A lone lysine, perched in the short break between two helical stretches, marked the site considered here on an HD domain-containing protein from Lentibacter. Lysine offers a partner both a positive tip and a greasy stem.

The target's sequence: MSDCPYEAALLTHWVGASDSAADSAHDLAHIRRVWANCQHIAKGENAPVDLDLLHAAAIFHDLVNLPKDAPNRAEASRLSAEAAAPLARACGFPEAKIPALKHAITAHSFSANMHPKTLEAKILQDADRLDALGAIGLARMLMVSGALARPLYDSTDPLAQNRDPDDTAFVLDHFQTKLFTLADTMQTVTARQIAEERTQYMRSFLTRLQSEIPES

The binder, a nanobody, began as: EVQLVESGGGVVQPGGSLRLSCAASGFTFRLGIMYWYRQAAGIERELIASITKKGKTYYVDSVKGRFTISRDNSENTMYLQMNSLRAEDTGLYYCASEYDSPFDEYEDPLVYWGQGTLVTVSS

Modelled complex:
């Protein structure tokens, strides 16, 4: 299945560092979609892109996950960058490019407050964000919501139009608290276009969903 | 528009105290995890303190016992009380806020940043 040396290194690393085998299979699908998004964005930007650096960054961007309730969970992308460096070296990744690899991985997360300074870092950040949007993002959001056992919507204001949205209380509030803001965060023109298209798909889903909710 | 505005920075002698404030608007403050970061000249920003929506706090060892983070949800404001200041505490202090979402394990968290307030500790 994987002829990529970076994927092989990731799979070996997961034996000792990540969650169960089932969780690893789910994470691999996400990582492969992020790499695909990276390639699509790179094609659209019409500028030189170091695809090997971008590939390594995409494969290694989520090496460290911190528990949700950890007060320092905002350090996860920086720790992932530190863990990625030795794995990339073991794959023959050039030492001269390690600082740029670490920058791209660190900067991909908003929580690091490190503005992406390279096109590769911008592409990786955008590629990761795109996975929260569109049909795949909607499906992921609904799967999570089922595990959290919360009400789908507030019957008096299902789309949070006249109240402060709270996605700890209602699943559909997550569109307002986060998902509908993501297109405006895109660093590349190509990713913004894709994000806007994916966002429009999600808005059409909500319009249909609202039409099926009885009036109160 | 989410905005985080720091204030309270200034010049202070070693051993002195300062209280930093971070005023927030444009999101539901009571649901946010709030952070203080520090950036000294020539180094990367470092997390120094955080406070969850339930009030659980975290401090790095270098400030533990000297700094106290707190929040006032009625005023949408977070504070950092800094006592026993040292020359090493000099730097730009940033507040940051993360909307505490149950989706965070499946999505990169959305984090907002302030512009920073300068603290200078000099004799």
């Amino acid at each position: 299945m994987s002829d990529c040396p970076y994927e092989a290194a990731l799979l070996t690393h997961w034996v000792g560092a990540s969650d169960s085998a089932a969780d690893s299979a789910h994470d691999l699908a996400h990582i492969r979609r992020v790499w695909a998004n990276c390639q699509h964005i790179a094609k659209g930007e019409n500028a030189p892109v170091d695809l090997d650096l971008l590939h390594a960054a995409a494969i290694f961007h989520d090496l460290v996950n911190l528990p949700k309730d950890a007060p320092n969970r905002a350090e996860a992308s920086r720790l992932s960058a530190e863990a990625a460096a030795p794995l990339a070296r073991a794959c023959g990744f050039p030492e001269a490019k390690i600082p740029a690899l670490k920058h791209a991985i660190t900067a991909h997360s908003f929580s690091a407050n490190m503005h992406p300074k390279t096109l590769e870092a911008k592409i990786l950040q955008d590629a990761d964000r795109l996975d929260a949007l569109g049909a795949i993002g909607l499906a992921r959001m609904l799967m999570v919501s089922g595990a959290l056992a919360r009400p789908l919507y507030d019957s008096t204001d299902p789309l949070a139009q006249n109240r402060d949205p709270d996605d700890t209380a209602f699943v559909l509030d997550h569109f307002q608290t986060k998902l509908f803001t993501l297109a405006d965060t895109m660093q590349t023109v190509t990713a913004r276009q894709i994000a806007e298209e994916r966002t429009q798909y999600m808005r059409s889903f909500l319009t249909r969903l609202q039409s099926e909710i009885p009036e109160s | 528009e989410v905005q985080l505005v720091e204030s309270g920075g200034g010049v202070v002698q070693p051993g002195g105290s300062l209280r930093l404030s971070c005023a927030a608007s444009g999101f539901t403050f009571r649901l946010g995890i709030m952070y203080w970061y520090r950036q000294a000249a020539g180094i990367e920003r470092e997390l120094i303190a955080s406070i969850t929506k339930k009030g659980k706090t975290y401090y790095v060892d270098s400030v533990k016992g000297r700094f106290t983070i707190s929040r006032d949800n009625s005023e949408n404001t977070m504070y950092l009380q800094m006592n026993s200041l040292r020359a090493e505490d000099t730097g730009l202090y940033y507040c940051a806020s993360e909307y505490d979402s149950p989706f965070d394990e499946y999505e990169d968290p959305l984090v907002y940043w302030g512009q920073g307030t300068l603290v200078t500790v000099s004799s």

Every structure and binding effect described here was predicted by computation rather than measured. Residues are numbered sequentially along each chain, without an antibody scheme, making that target lysine Lys178. A script chose the swaps and applied them to the best design so far, called the template.

## Variant 1: T28Y, G32N, Y99H

T28Y and G32N altered the binder's CDR1 loop, and Y99H its CDR3. The starting design had no reliable placement on the target, so the old residues had no assignable contacts. Computed binding went up sharply, and this variant became the template. Tyr28 lay against target Pro165 and Thr177, while His99 touched Thr177 and hydrogen-bonded to target Asp167. Asn32 found no lasting partner. The two rings may have anchored the loops, though no single swap could be credited.

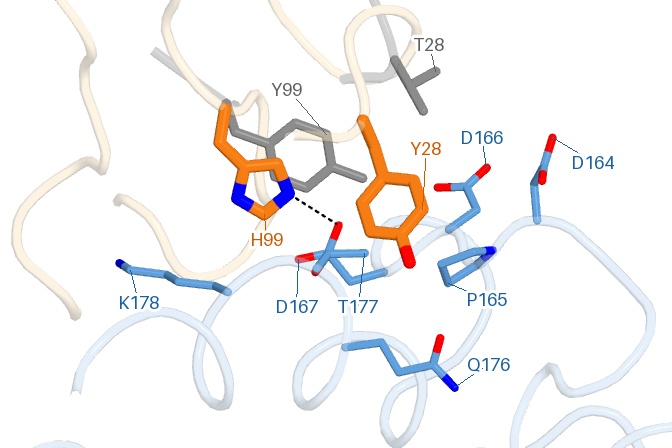
Y99H and T28Y, old side chains gray and new ones orange, beside target Pro165, Asp167 and Thr177 in blue. In every panel, a dashed line is a polar contact in that particular model; the text follows the consensus of the predictions, so the two can differ.

## Variant 2: D108H, P109D

D108H and P109D changed neighbors in CDR3. Asp108 had hydrogen-bonded to target Ser109, the Phe110 backbone and, through its own backbone, Lys178; Pro109 had rested on target Arg73. The calculation disfavored the pair. Both new residues only grazed the target, and the binder shifted, losing salt bridges to target Asp164 and Lys68. Lost hydrogen bonds or lost proline stiffness could have been responsible.

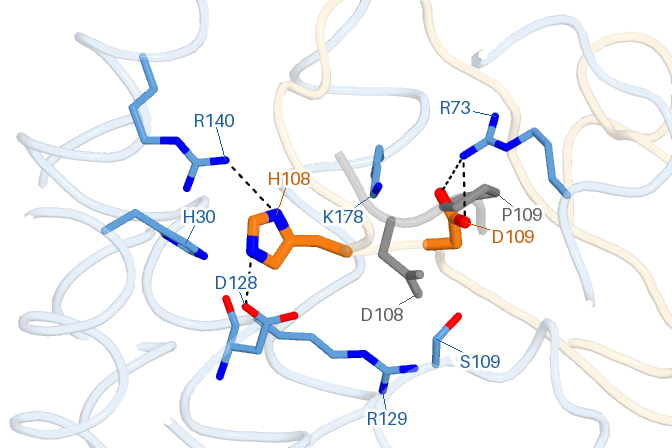
D108H and P109D near target Arg73, Ser109, Arg129 and Lys178.

## Variant 3: K53N, E98Y

K53N replaced a CDR2 lysine that brushed target Thr168, and E98Y a CDR3 glutamate salt-bridged to target Arg73. Predicted binding was much weaker. No dependable pose remained. A bulky ring may have fitted poorly at position 98, but neither swap was tried alone.

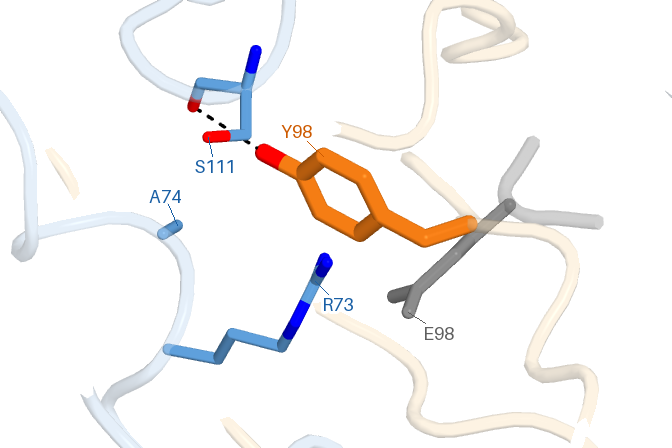
E98Y beside target Arg73, Ala74 and Ser111.

## Variant 4: D108P

D108P removed the CDR3 aspartate that hydrogen-bonded to target Ser109 and the Phe110 backbone. The swap was predicted to strengthen binding and was carried forward. Pro108 nestled against target Asp128 and Arg129, keeping the backbone bond to Lys178. Binder Phe103 reached target Val171 and binder Asp104 paired with Lys178, although some other contacts lapsed. Proline restricts backbone rotation and plausibly held the loop in a suitable shape.

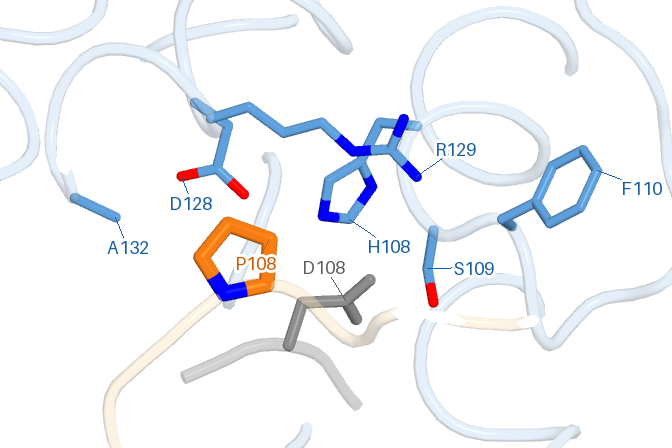
D108P among target Ser109, Phe110, Asp128 and Arg129.

## Variant 5: Y28A

Y28A cut away the CDR1 ring that covered target Pro165 and Thr177. Computed binding dropped steeply. Ala28 kept no stable contact, the pose moved, and binder Leu31 also left Thr177. A methyl group was apparently too small to span this patch.

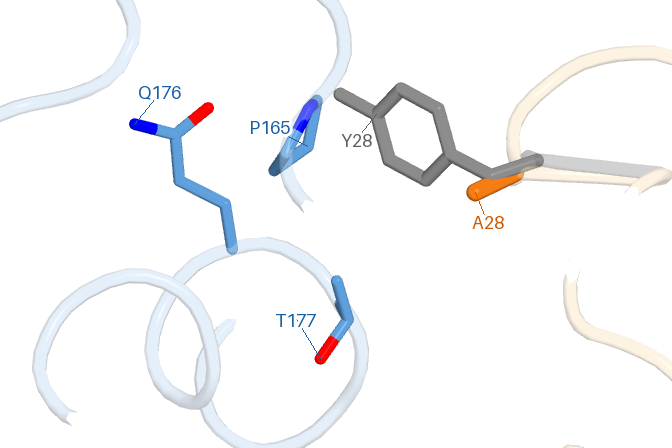
Y28A beside target Pro165, Gln176 and Thr177.

## Variant 6: Y112D

At the end of CDR3, Y112D replaced a tyrosine that only skimmed target Thr181. This was expected to hurt binding. Asp112 had no consistent partner, though binder Arg45 gained contact with target Asn113. The contacts did not explain the decline.

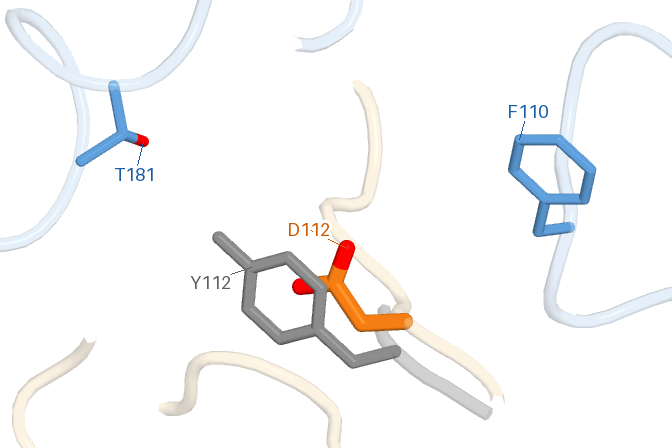
Y112D near target Phe110 and Thr181.

## Variant 7: D104S

D104S neutralized the CDR3 aspartate paired with target Lys178. The calculation strongly disfavored it, and the binder could no longer be placed with confidence. Serine cannot form a salt bridge, so charge probably mattered, although an earlier template had held its pose without that bridge.

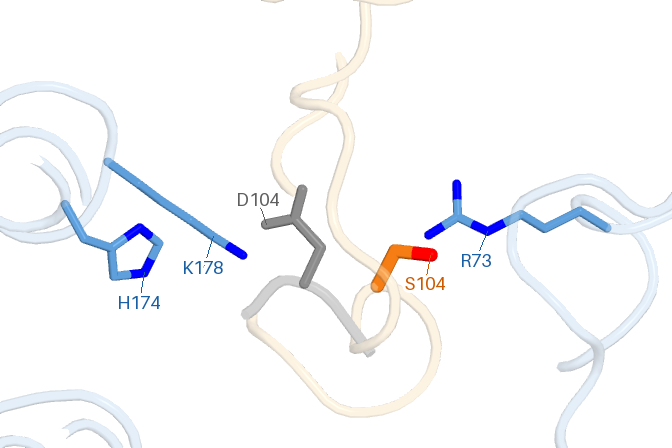
D104S, laid onto the template's pose, near target Arg73, His174 and Lys178.

## Variant 8: R30H, D100L, S101T

R30H in CDR1 accompanied D100L and S101T in CDR3. Arg30 had hydrogen-bonded to the target's Pro165 backbone, Asp100 had paired with target Lys68, and Ser101 had hydrogen-bonded to target Asp167. Together the swaps were predicted to weaken binding greatly. No trustworthy pose emerged. Losing an acid beside Lys68 was one possible cause, inseparable from the other changes.

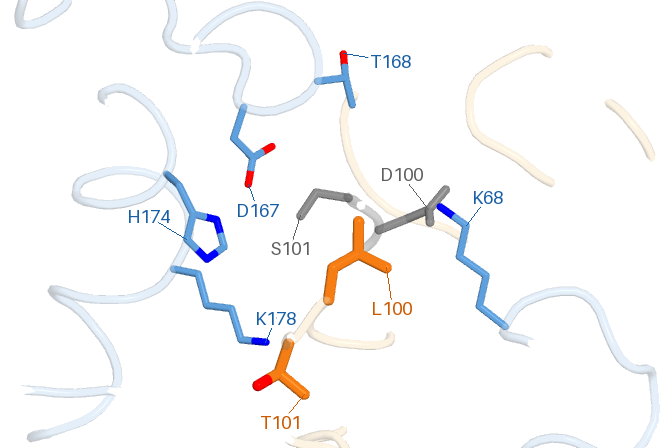
S101T and D100L, laid onto the template's pose, near target Lys68 and Asp167.

## Variant 9: F103N

F103N exchanged the CDR3 phenylalanine seated among target Met141, Val144, Ser145, Val171 and His174. Computed binding went far down, leaving no settled pose. A small polar amide presumably could not replace a ring against this largely nonpolar, helical surface.

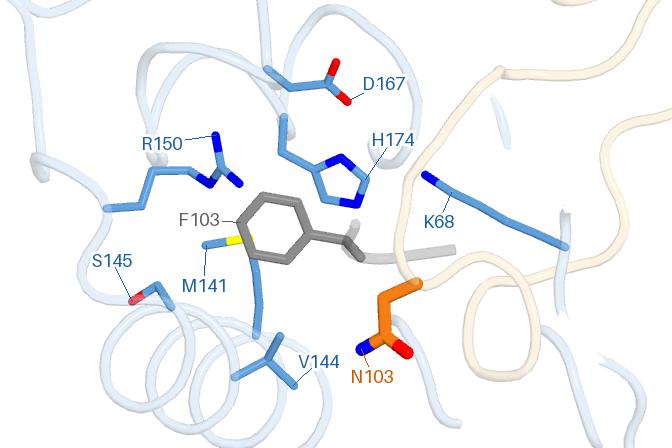
F103N, laid onto the template's pose, among target Met141, Val144, Ser145 and His174.

## Variant 10: L110W

L110W enlarged a CDR3 leucine that leaned on target Lys178. The swap was expected to hurt binding considerably. Yet Trp110 touched more of the target, reaching Arg129 and Leu182 as well as Lys178. Added contact did not ensure a better fit, and the cause remained unclear.

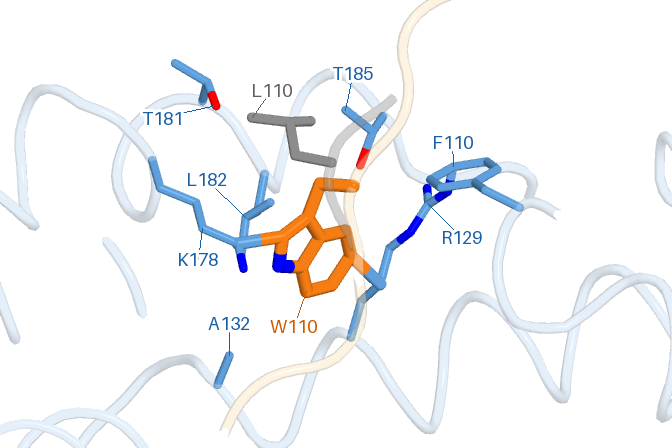
L110W among target Arg129, Lys178 and Leu182.

## Variant 11: Y28I, P109W, L110D

Y28I, P109W and L110D spanned CDR1 and CDR3. Tyr28 had covered target Pro165 and Thr177, Pro109 had made only glancing contacts, and Leu110 had rested on target Lys178. Predicted binding was far weaker. Ile28 retained only Pro165. Trp109 reached target Arg73, Ala74 and Ala76, and Asp110 formed a salt bridge with target Arg129, but binder Leu31, His99 and Phe103 each lost contact. The new interactions may have come at the expense of more useful ones.

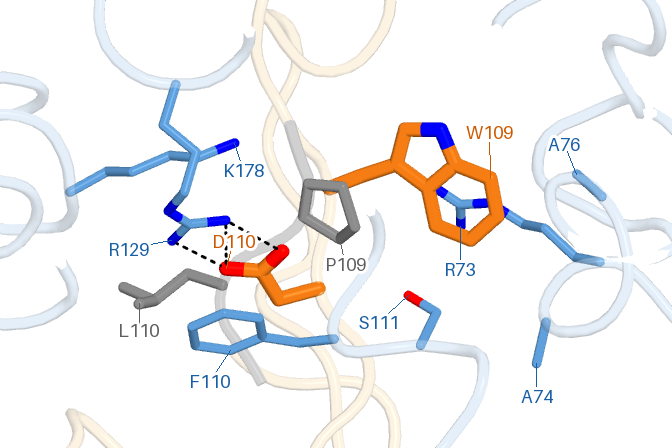
P109W and L110D near target Arg73, Ala74, Phe110 and Arg129.

## Variant 12: E98I, P102D

Within CDR3, E98I removed the glutamate paired with target Arg73, and P102D replaced a proline lying on target Leu148 and Thr168. The calculation strongly favored this variant, which became the template. Asp102 still touched Leu148 and formed salt bridges with target Lys68 and Arg150, while Ile98 merely brushed Arg73 and Ala74. Binder Val2, Tyr35 and Tyr37 gained contacts with target Ala112, Ala74 and Glu75, respectively. An acid between two positive charges offered an attractive explanation, but Ile98 may also have contributed.

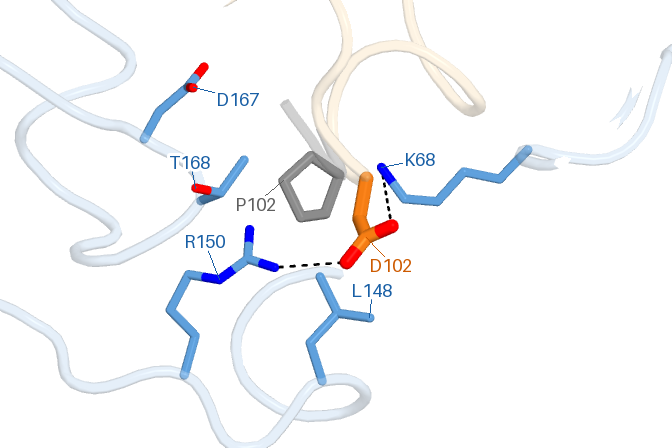
P102D beside target Lys68, Leu148 and Arg150.

## Variant 13: P108D

P108D restored the original aspartate where proline now lay against target Asp128, Arg129 and Ala132. Computed binding fell markedly. Asp108 regained its hydrogen bond to target Ser109, but the recent contacts of binder Val2, Tyr35 and Tyr37 disappeared. As in variant 4, proline's shape and packing seemed worth more than that bond.

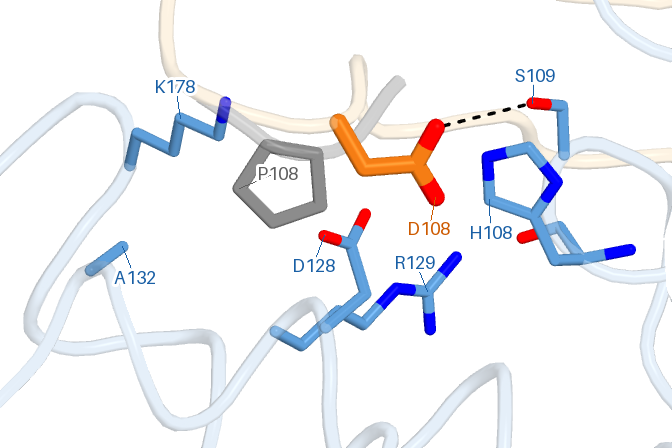
P108D among target Ser109, Asp128, Arg129 and Ala132.

## Variant 14: D100Y, P108E

D100Y replaced the CDR3 aspartate now bridging target Lys68 and Arg73, and P108E the proline on target Asp128, Arg129 and Ala132. The pair was predicted to weaken binding severely, and no convincing pose survived. Lost charge pairing, a looser loop, or both could have accounted for it.

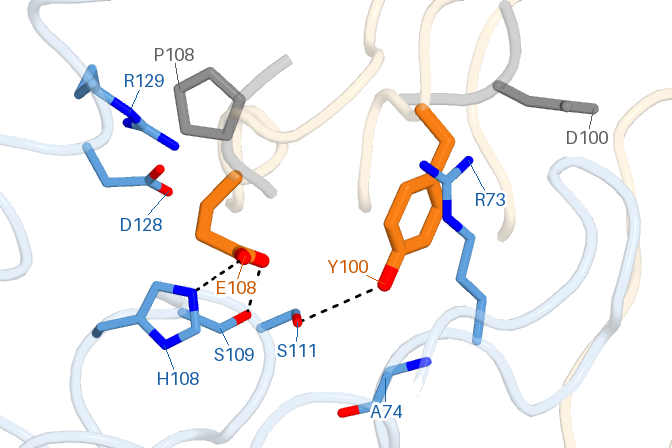
P108E and D100Y near target Arg73, Ser109, Asp128 and Arg129.

## Variant 15: R30E, F103V, L110N

R30E reversed the charge of the CDR1 residue bonded to the target's Pro165 backbone. In CDR3, F103V removed the ring beside target Met141 and Val144, and L110N the leucine on target Arg129 and Leu182. The combination was heavily disfavored by the calculation. Its placement was uncertain. Reduced nonpolar packing would fit variant 9, though no swap could be singled out.

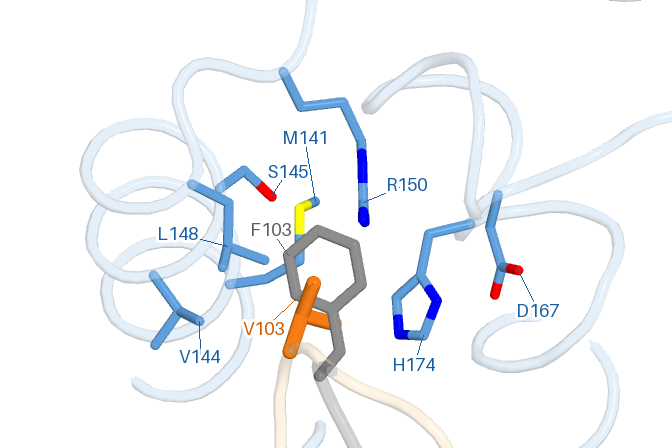
F103V among target Met141, Val144, Arg150 and His174.

## Variant 16: L31F

L31F put a ring where a CDR1 leucine touched target Asp166 and Thr177. Predicted binding became much weaker, with no clear pose. The larger, stiffer side chain may have lacked room.

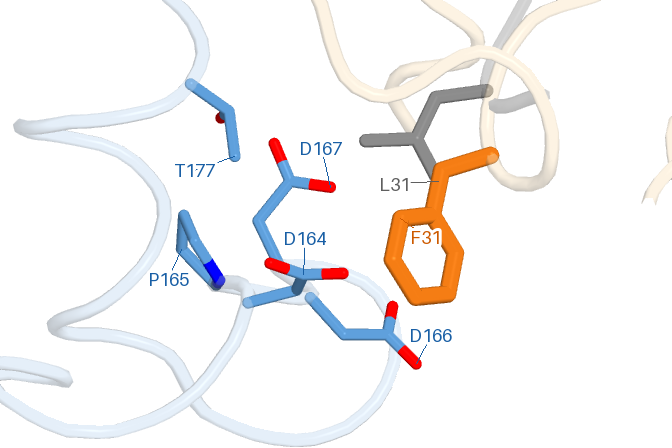
L31F beside target Pro165, Asp166 and Thr177.

## Variant 17: E105L

E105L replaced a CDR3 glutamate hydrogen-bonded to the backbone of target Lys68. It was expected to hurt binding badly, and the binder found no reliable position. Leucine's side chain cannot make that bond, and losing a negative charge near this basic loop probably added to the cost.

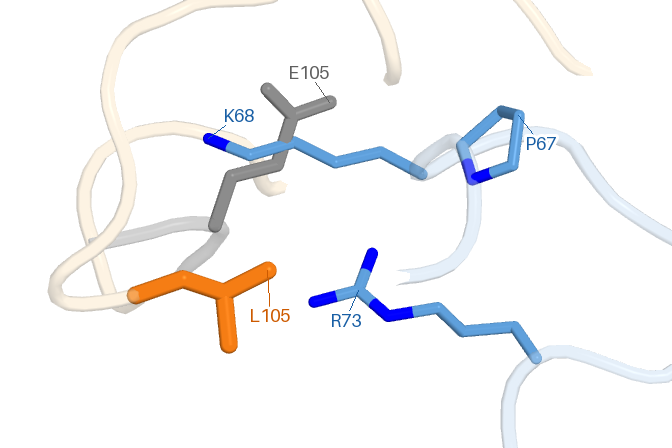
E105L beside target Pro67, Lys68 and Arg73.

## What the target wanted

The best design was variant 12, carrying T28Y, G32N, E98I, Y99H, P102D and D108P. Its modelled interface was confident, and its predicted binding far stronger than at the start.

Its sequence: EVQLVESGGGVVQPGGSLRLSCAASGFYFRLNIMYWYRQAAGIERELIASITKKGKTYYVDSVKGRFTISRDNSENTMYLQMNSLRAEDTGLYYCASIHDSDFDEYEPPLVYWGQGTLVTVSS

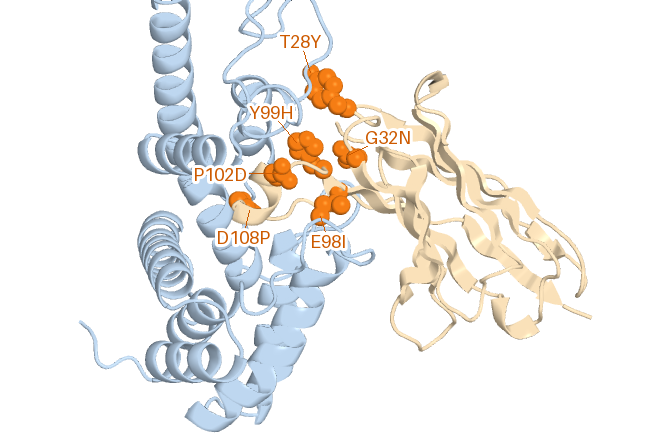
The whole final complex, target pale blue and binder pale orange, with side chains that differ from the start as orange spheres.

The predictions favored an acidic CDR3 facing the target's positive charges. Binder Asp100 paired with target Lys68 and Arg73, Asp102 with target Lys68 and Arg150, and Asp104 and Glu107 with target Lys178, while binder Glu105 bonded to the Lys68 backbone. Placement mattered, since variants introducing acids at binder positions 108, 109, 110 or 112 were all disfavored, some alongside other swaps.

They also favored closely fitted packing from the binder: an aromatic Phe103 against the target's helices, a rigid Pro108, and a broad Tyr28 over target Pro165 and Thr177, with His99 hydrogen-bonding nearby. Leucine was preferred to larger rings at positions 31 and 110. The changes to avoid, by these predictions, were shrinking Tyr28 or Phe103, neutralizing Asp104 or Glu105, giving up Pro108, and adding bulk where a leucine already fitted.